Interviewer: The target is a DUF1801 domain-containing protein from Alphaproteobacteria, possibly just one domain of it: MSAPPVPEPVARTIARYPAPVATRLMEIRALIFAVAARTEGVGPLTEALKWGEPAYLTEASRSGTTIRLGATRSSPDAAAVLLNCRTSLVESFRAGFADVFAFEGNRAVIMPIAGPLPQAPLILCLRAALTYRRR

The starting binder is a nanobody, numbered sequentially along its chain: QVQLQESGGGLVQAGGSLRLSCAASGISLSQSLVAWYRQTPGKQRERIAIILSEDGSLYVDSVKGRFTISRDDAKNTMYLQMNSLIPEDTAVYYCNLLSVVDHRLRQFWGRGTQVTVSS

Where do they meet?

Designer: On a largely helical surface, where the target's Phe93, Phe97, Ala120, Pro121 and Leu124 form a hydrophobic patch flanked by Asp99 and Arg127. All three binder CDR loops take part, along with framework Arg47. Every structure and binding effect here is computed, not measured.

Interviewer: Before I put Gln31Glu/Leu98Ala on the order sheet, does it hurt binding?

Designer: No, it is predicted to help, and becomes the running best. In CDR1, Gln31's backbone hydrogen bond to the target's Arg127 gives way to a salt bridge from Glu31. In CDR3, Leu98 lies against the target's Phe97 and Leu124, whereas alanine only grazes Leu124. Binder Leu105 also loses the target's Ala128. Either charge pairing or reduced crowding could explain the gain.

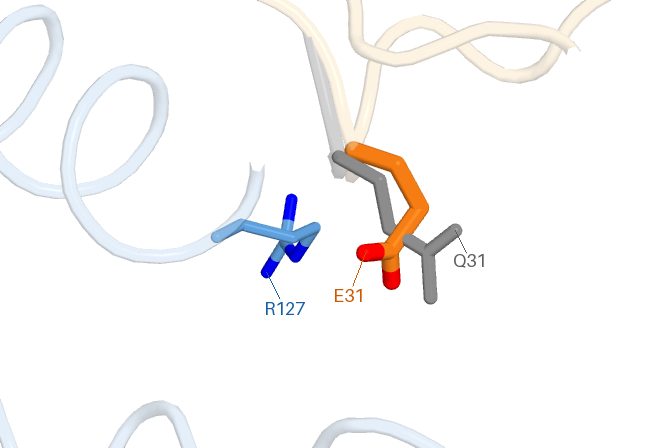
Gln31Glu beside the target's Arg127, with the old side chain gray, the new one orange and target residues blue. Dashes in these pictures mark polar contacts in a single prediction; only those that persist from model to model count as bonds in the text.

Interviewer: Sort Leu58Phe into a bin: stronger binder, weaker binder or no change.

Designer: Weaker, by prediction. This CDR2 leucine just brushes the target's Asp99 and Val100, and phenylalanine finds no lasting contact. So small a loss hardly explains the result.

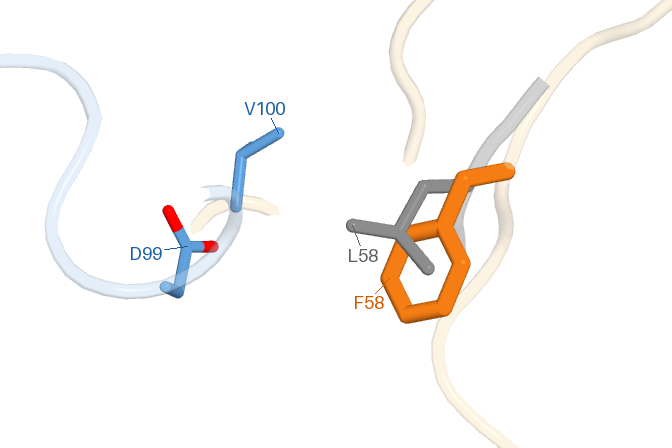
Leu58Phe with the target's Asp99 and Val100.

Interviewer: Does the Val100Ser variant hold the target more tightly?

Designer: Seemingly not; its modelled grip loosens. The binder's Val100, in CDR3, rests against the target's Leu124, Arg127 and Ala128. Serine keeps Arg127 and hydrogen-bonds to the Leu124 backbone, but covers less of the helix, and binder Arg104 stops leaning on the target's Tyr132. The new bond apparently cannot repay the lost nonpolar contact.

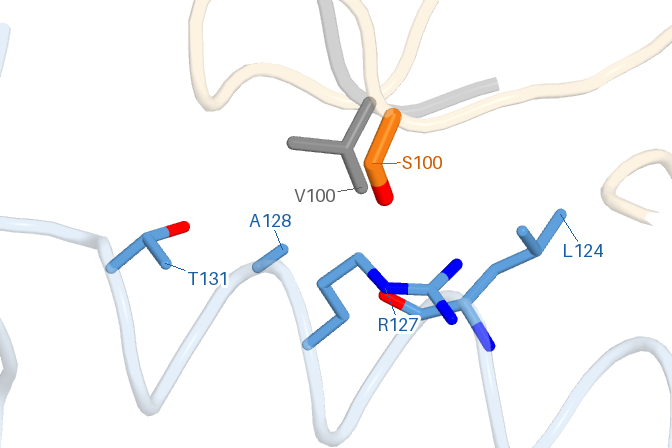
Val100Ser with the target's Leu124, Arg127, Ala128 and Thr131.

Interviewer: Would Leu33Thr/Ile51Trp/Val100His hurt binding?

Designer: Yes, predicted binding suffers badly, and no reliable pose emerges. In the running best, CDR1's Leu33 nestles among the target's Phe97, Ala120, Pro121 and Leu124, CDR2's Ile51 skims Ala120, and the binder's Val100 covers the helix. Added polarity or bulk could disturb any of these.

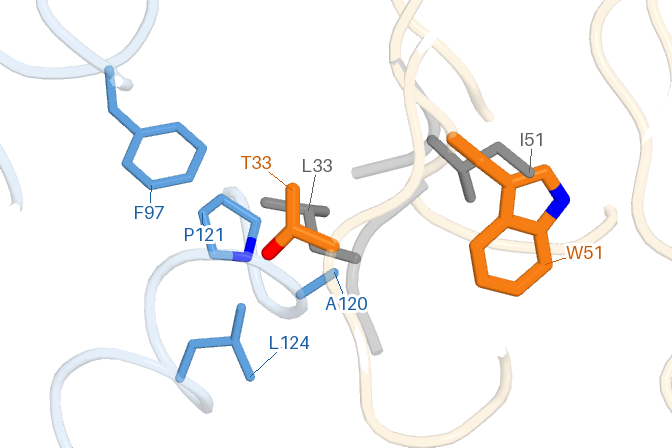
Leu33Thr and Ile51Trp, laid onto the earlier design's pose, with the target's Phe97, Ala120, Pro121 and Leu124.

Interviewer: Which bin for Ile50Ser/Leu58Asn/Ser99Tyr?

Designer: Weaker in the prediction. CDR2's Ile50 sits against the target's Phe97, while serine merely brushes Ala120. Asn58 and CDR3's Tyr99 lose their predecessors' faint contacts. The pose shifts: binder Glu54 replaces Glu31 as the partner of the target's Arg127, and binder Arg47 loses its hydrogen bond to the target's Gly96. Removing the cover from Phe97 may let the binder slide, though that edit isn't isolated.

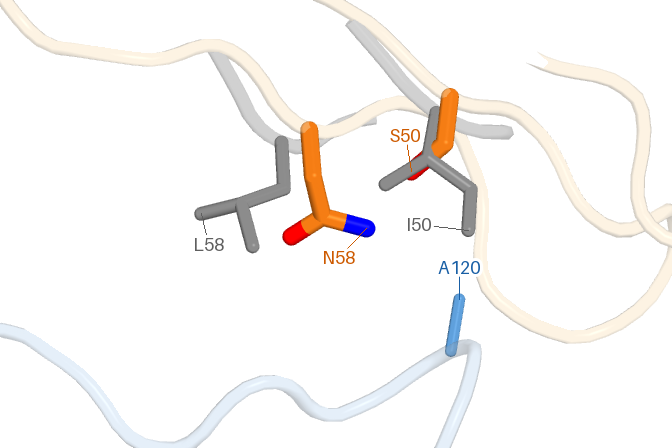
Leu58Asn and Ile50Ser near the target's Ala120, with the old binder laid onto the new pose.

Interviewer: Does Leu33Phe tighten the hold?

Designer: No, the predicted hold is far weaker, with no trustworthy pose. Phenylalanine is hydrophobic like leucine, so I infer that its rigid ring is too large for the space among the target's Phe97, Ala120, Pro121 and Leu124.

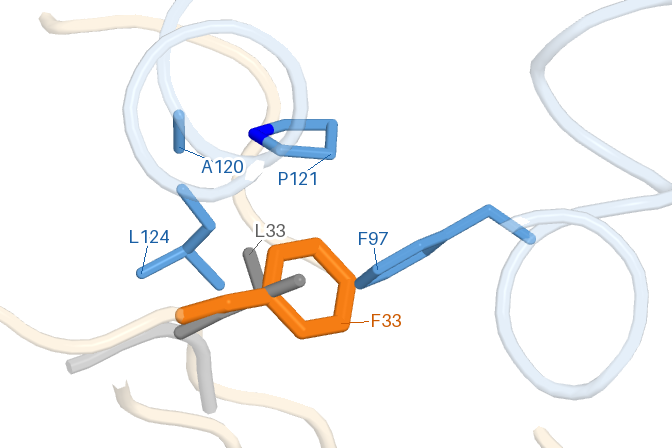
Leu33Phe with the target's Phe97, Ala120, Pro121 and Leu124.

Interviewer: If I order Leu58Asn alone, does binding suffer?

Designer: No, it is predicted to be essentially neutral. Asparagine gives up the light touch on the target's Asp99 and Val100, so that contact seems dispensable. Phenylalanine's penalty here may instead reflect its bulk or exposed nonpolar surface. The running best stays.

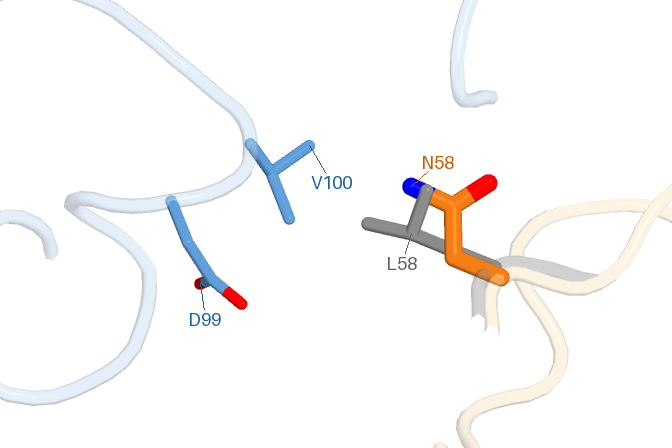
Leu58Asn with the target's Asp99 and Val100.

Interviewer: Stronger, weaker or unchanged for Leu52Trp?

Designer: Much weaker, as computed. CDR2's Leu52 fits against the target's Val100, Pro118 and Pro121, while its backbone hydrogen-bonds to those of Gln119 and Ala120. Tryptophan yields no dependable pose, perhaps because its double ring keeps the backbones apart.

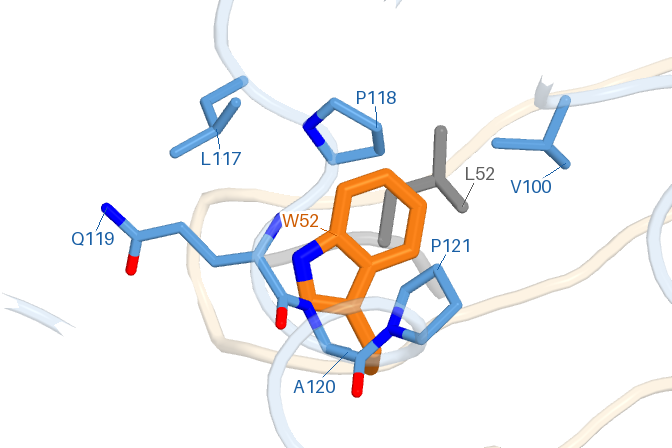
Leu52Trp, laid onto the earlier design's pose, with the target's Val100 and Leu117 through Pro121.

Interviewer: Does Leu33His/Ser99His/Arg104Leu grip more tightly?

Designer: No, its expected grip is far looser, and the pose is uncertain. One polar ring enters the hydrophobic site at binder position 33, and another replaces a serine grazing the target's Leu124. CDR3 also loses the arginine that lies against the target's Tyr132 and hydrogen-bonds to its backbone. Any of these could contribute.

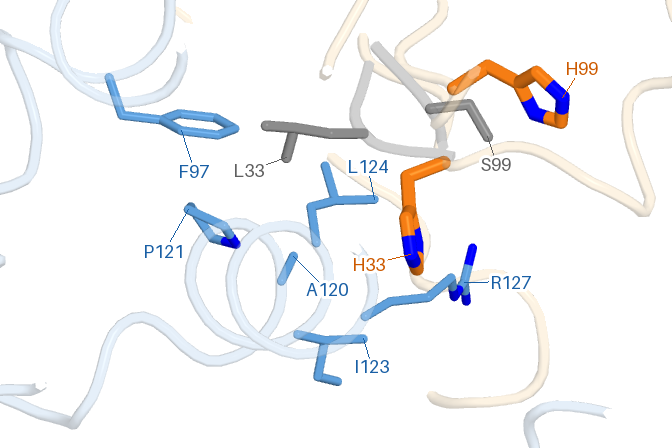
Leu33His and Ser99His with the target's Phe97, Ala120, Pro121, Ile123, Leu124 and Arg127.

Interviewer: Would ordering His103Trp cost me binding?

Designer: No, the prediction is about level, so the running best stands. This CDR3 histidine contacts the target's Arg134, and tryptophan reaches Thr131 as well. But binder Arg104 loses both its hydrogen bond and its packing with the target's Tyr132, so gain and loss may cancel.

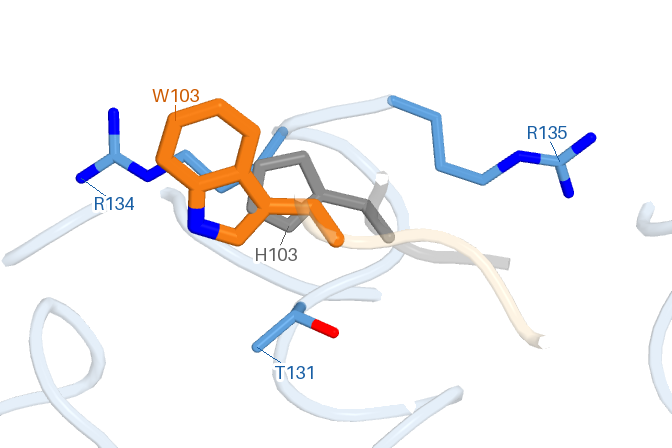
His103Trp with the target's Thr131, Arg134 and Arg135.

Interviewer: Where do you sort Leu33Asp/Ser53Gly/Leu105Phe?

Designer: Far weaker by prediction, without a credible pose. Aspartate brings a charge to the hydrophobic patch, where burying it would be costly. Glycine may loosen CDR2 beside the target's Gln119 and Ala120, and phenylalanine enlarges a CDR3 leucine that meets the target's Phe93 and Leu124. I can't apportion the blame.

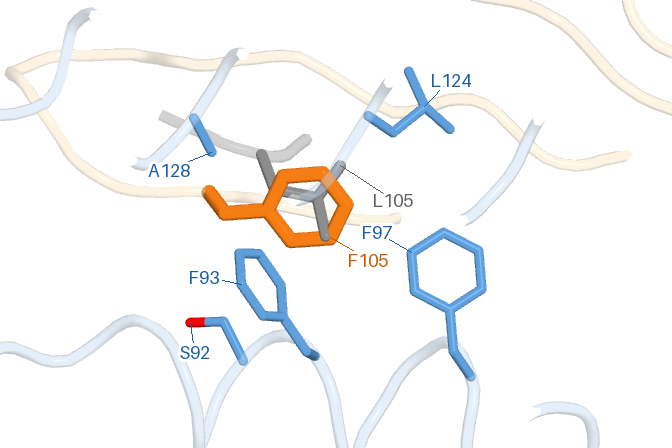
Leu105Phe with the target's Ser92, Phe93, Phe97, Leu124 and Ala128.

Interviewer: Does Leu33Val hold on more tightly?

Designer: Seemingly yes, with a large predicted gain, and it becomes the running best. Valine touches the same target residues as leucine: Phe97, Ala120, Pro121 and Leu124. The contacts alone don't explain the gain, but a shorter nonpolar side chain may fit with less strain.

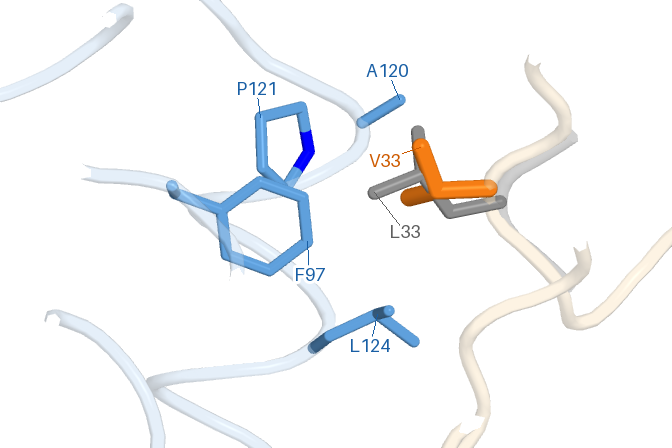
Leu33Val with the target's Phe97, Ala120, Pro121 and Leu124.

Interviewer: Before Glu31Lys/Ala98Leu goes on the sheet, does it hurt?

Designer: Yes, modelled binding suffers. Lysine replaces the salt bridge to the target's Arg127 with a glancing contact between like charges. Leucine restores fuller contact with the target's Phe97 and Leu124, while binder His103 loses the target's Thr131. Repulsion or renewed crowding could be responsible.

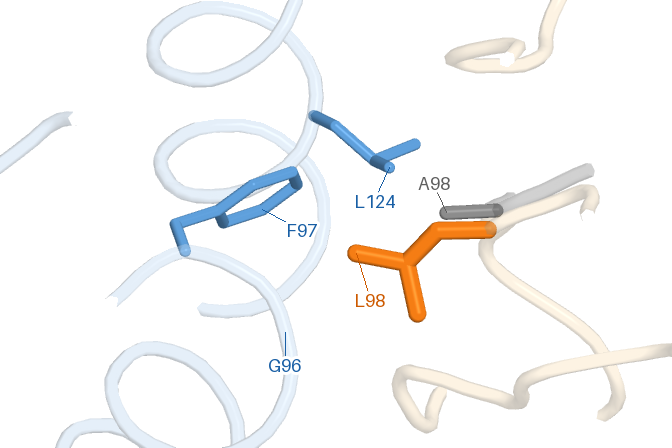
Ala98Leu with the target's Gly96, Phe97 and Leu124.

Interviewer: And the bin for Val100Gln/His103Glu?

Designer: Much weaker, the prediction says. Both new side chains hydrogen-bond to the target's Thr131, and binder Leu105 regains the target's Ala128. However, glutamine loses valine's contact with the target's Leu124, and glutamate lies against Arg134 without a salt bridge. Polar groups may cost more to desolvate here than their bonds return, though neither edit is isolated.

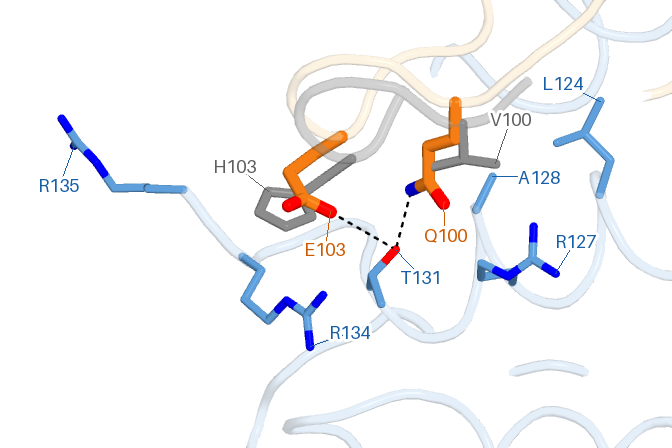
Val100Gln and His103Glu with the target's Leu124, Arg127, Ala128, Thr131, Arg134 and Arg135.

Interviewer: Is the grip tighter with Glu31Asp?

Designer: Seemingly not; the computed grip stays similar, and Glu31 is kept. The shorter aspartate only skims the target's Leu124 and Arg127, forming no salt bridge. That suggests the bridge itself is not essential, although a nearby negative charge may still help.

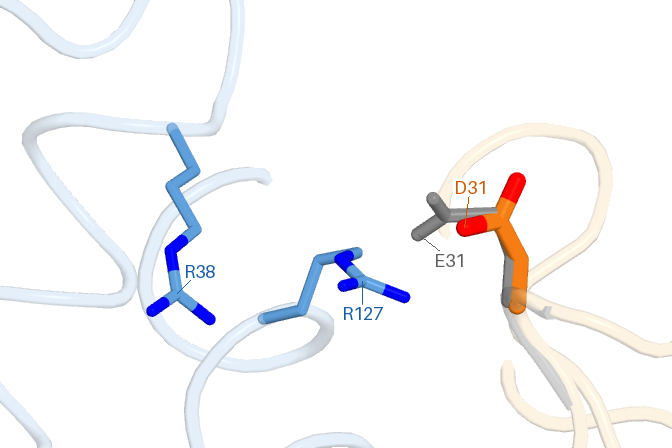
Glu31Asp with the target's Arg38 and Arg127.

Interviewer: Does Val34Pro/Leu58Lys/His103Gly harm binding?

Designer: No, it is predicted to help, and becomes the running best. Lys58 hydrogen-bonds to the backbone of the target's Asp99, which leucine only brushes. Gly103 gives up histidine's packing against the target's Thr131 and Arg134, and binder Leu105 loses the target's Leu124. CDR1 position 34 has no steady target contact either way. The new bond or altered loop shapes could be behind the gain.

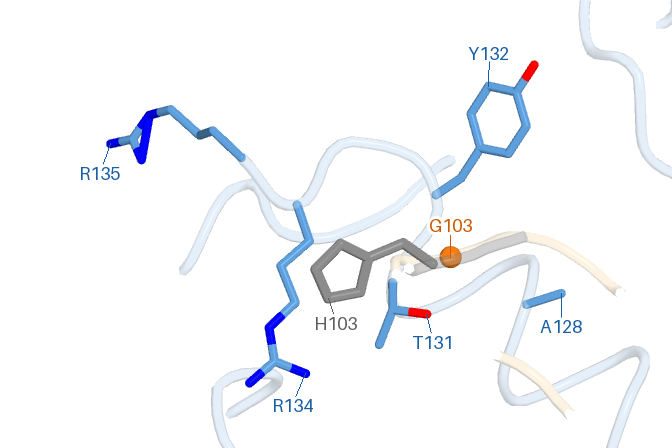
His103Gly with the target's Ala128, Thr131, Tyr132, Arg134 and Arg135.

Interviewer: How do you sort Val100Met/Gly103Asn?

Designer: Weaker, as modelled. Methionine reaches the target's Phe93 but leaves Arg127. Asparagine hydrogen-bonds to the target's Ser88 and Tyr132, and binder Leu105 to the target's Ser92. Meanwhile, binder Glu31 loses its salt bridge and Arg104 its hold on the target's Tyr132. The new contacts appear to displace established ones.

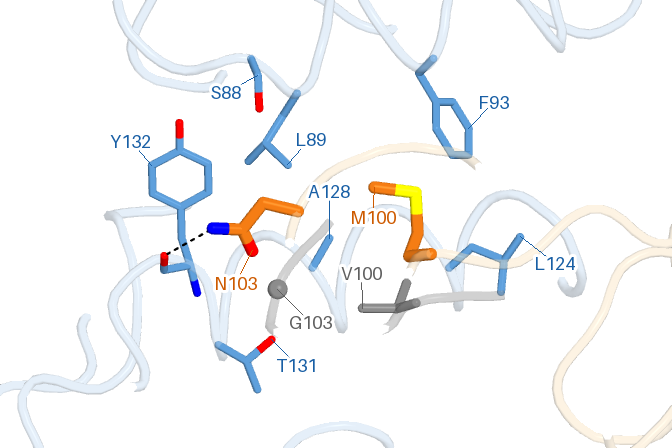
Val100Met and Gly103Asn with the target's Ser88, Leu89, Phe93, Leu124, Ala128, Thr131 and Tyr132.

Interviewer: Does Leu52Tyr/Val100Leu/Arg104Thr hold more tightly?

Designer: No, its predicted grip loosens. Tyr52 keeps the backbone bonds but loses the target's Pro121, and binder Ile50 comes off the target's Phe97. Leu100 retains valine's partners. Thr104 abandons the target's Tyr132 and just grazes Arg135. Losses in either CDR2 or CDR3 could account for it.

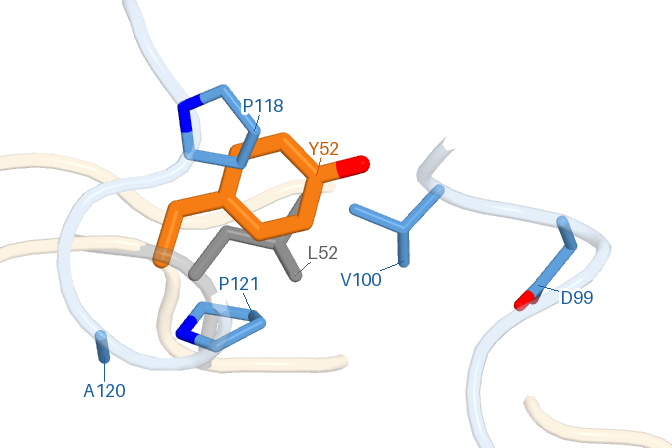
Leu52Tyr with the target's Asp99, Val100, Pro118, Ala120 and Pro121.

Interviewer: Which design comes out best overall?

Designer: The one carrying Gln31Glu/Leu33Val/Val34Pro/Leu58Lys/Leu98Ala/His103Gly. It is predicted to bind far better than the start, with a confidently modelled interface. Its sequence is: QVQLQESGGGLVQAGGSLRLSCAASGISLSESVPAWYRQTPGKQRERIAIILSEDGSKYVDSVKGRFTISRDDAKNTMYLQMNSLIPEDTAVYYCNLASVVDGRLRQFWGRGTQVTVSS

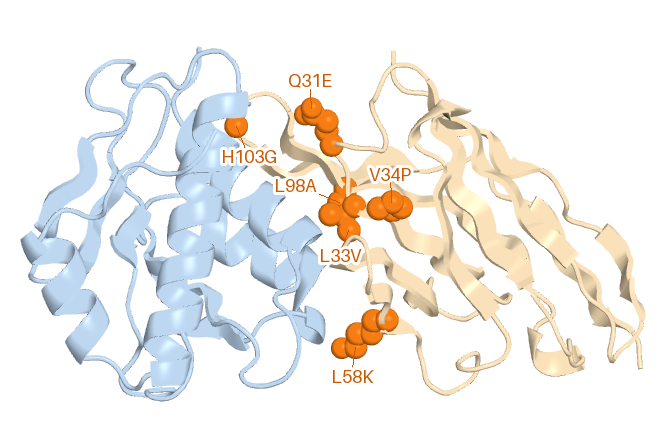
The final complex, with the target pale blue, the binder pale orange and side chains that differ from the start as orange spheres.

Interviewer: So what does this target want from a binder?

Designer: The predictions favor compact nonpolar side chains over its hydrophobic patch. The clearest case is binder Val33, against the target's Ala120, Pro121 and Leu124. Binder Ile50 and Leu105 cover the target's Phe97, with Leu105 also meeting Phe93. Binder Leu52 rests by the target's Pro118 and Pro121 while pairing backbones with Gln119 and Ala120, and binder Val100 lies along the target's Leu124, Arg127 and Ala128.

Around the rim, the favored design uses charged side chains: binder Arg47 with the target's Gly96 and Asp99, Lys58 with the Asp99 backbone, Arg104 with Tyr132, and Glu31 with Arg127, where aspartate does about as well. Binder Pro34, Ala98 and Gly103 come along in improved variants, but their separate worth is unknown, as is that of Lys58.

The predictions argue against phenylalanine at binder positions 33 and 58, tryptophan at 52 and serine at 100. Every variant with a polar residue at 33 or 100 also fares worse, though most carry other edits. Extra hydrogen bonds seem a poor trade when they cost a snug nonpolar fit.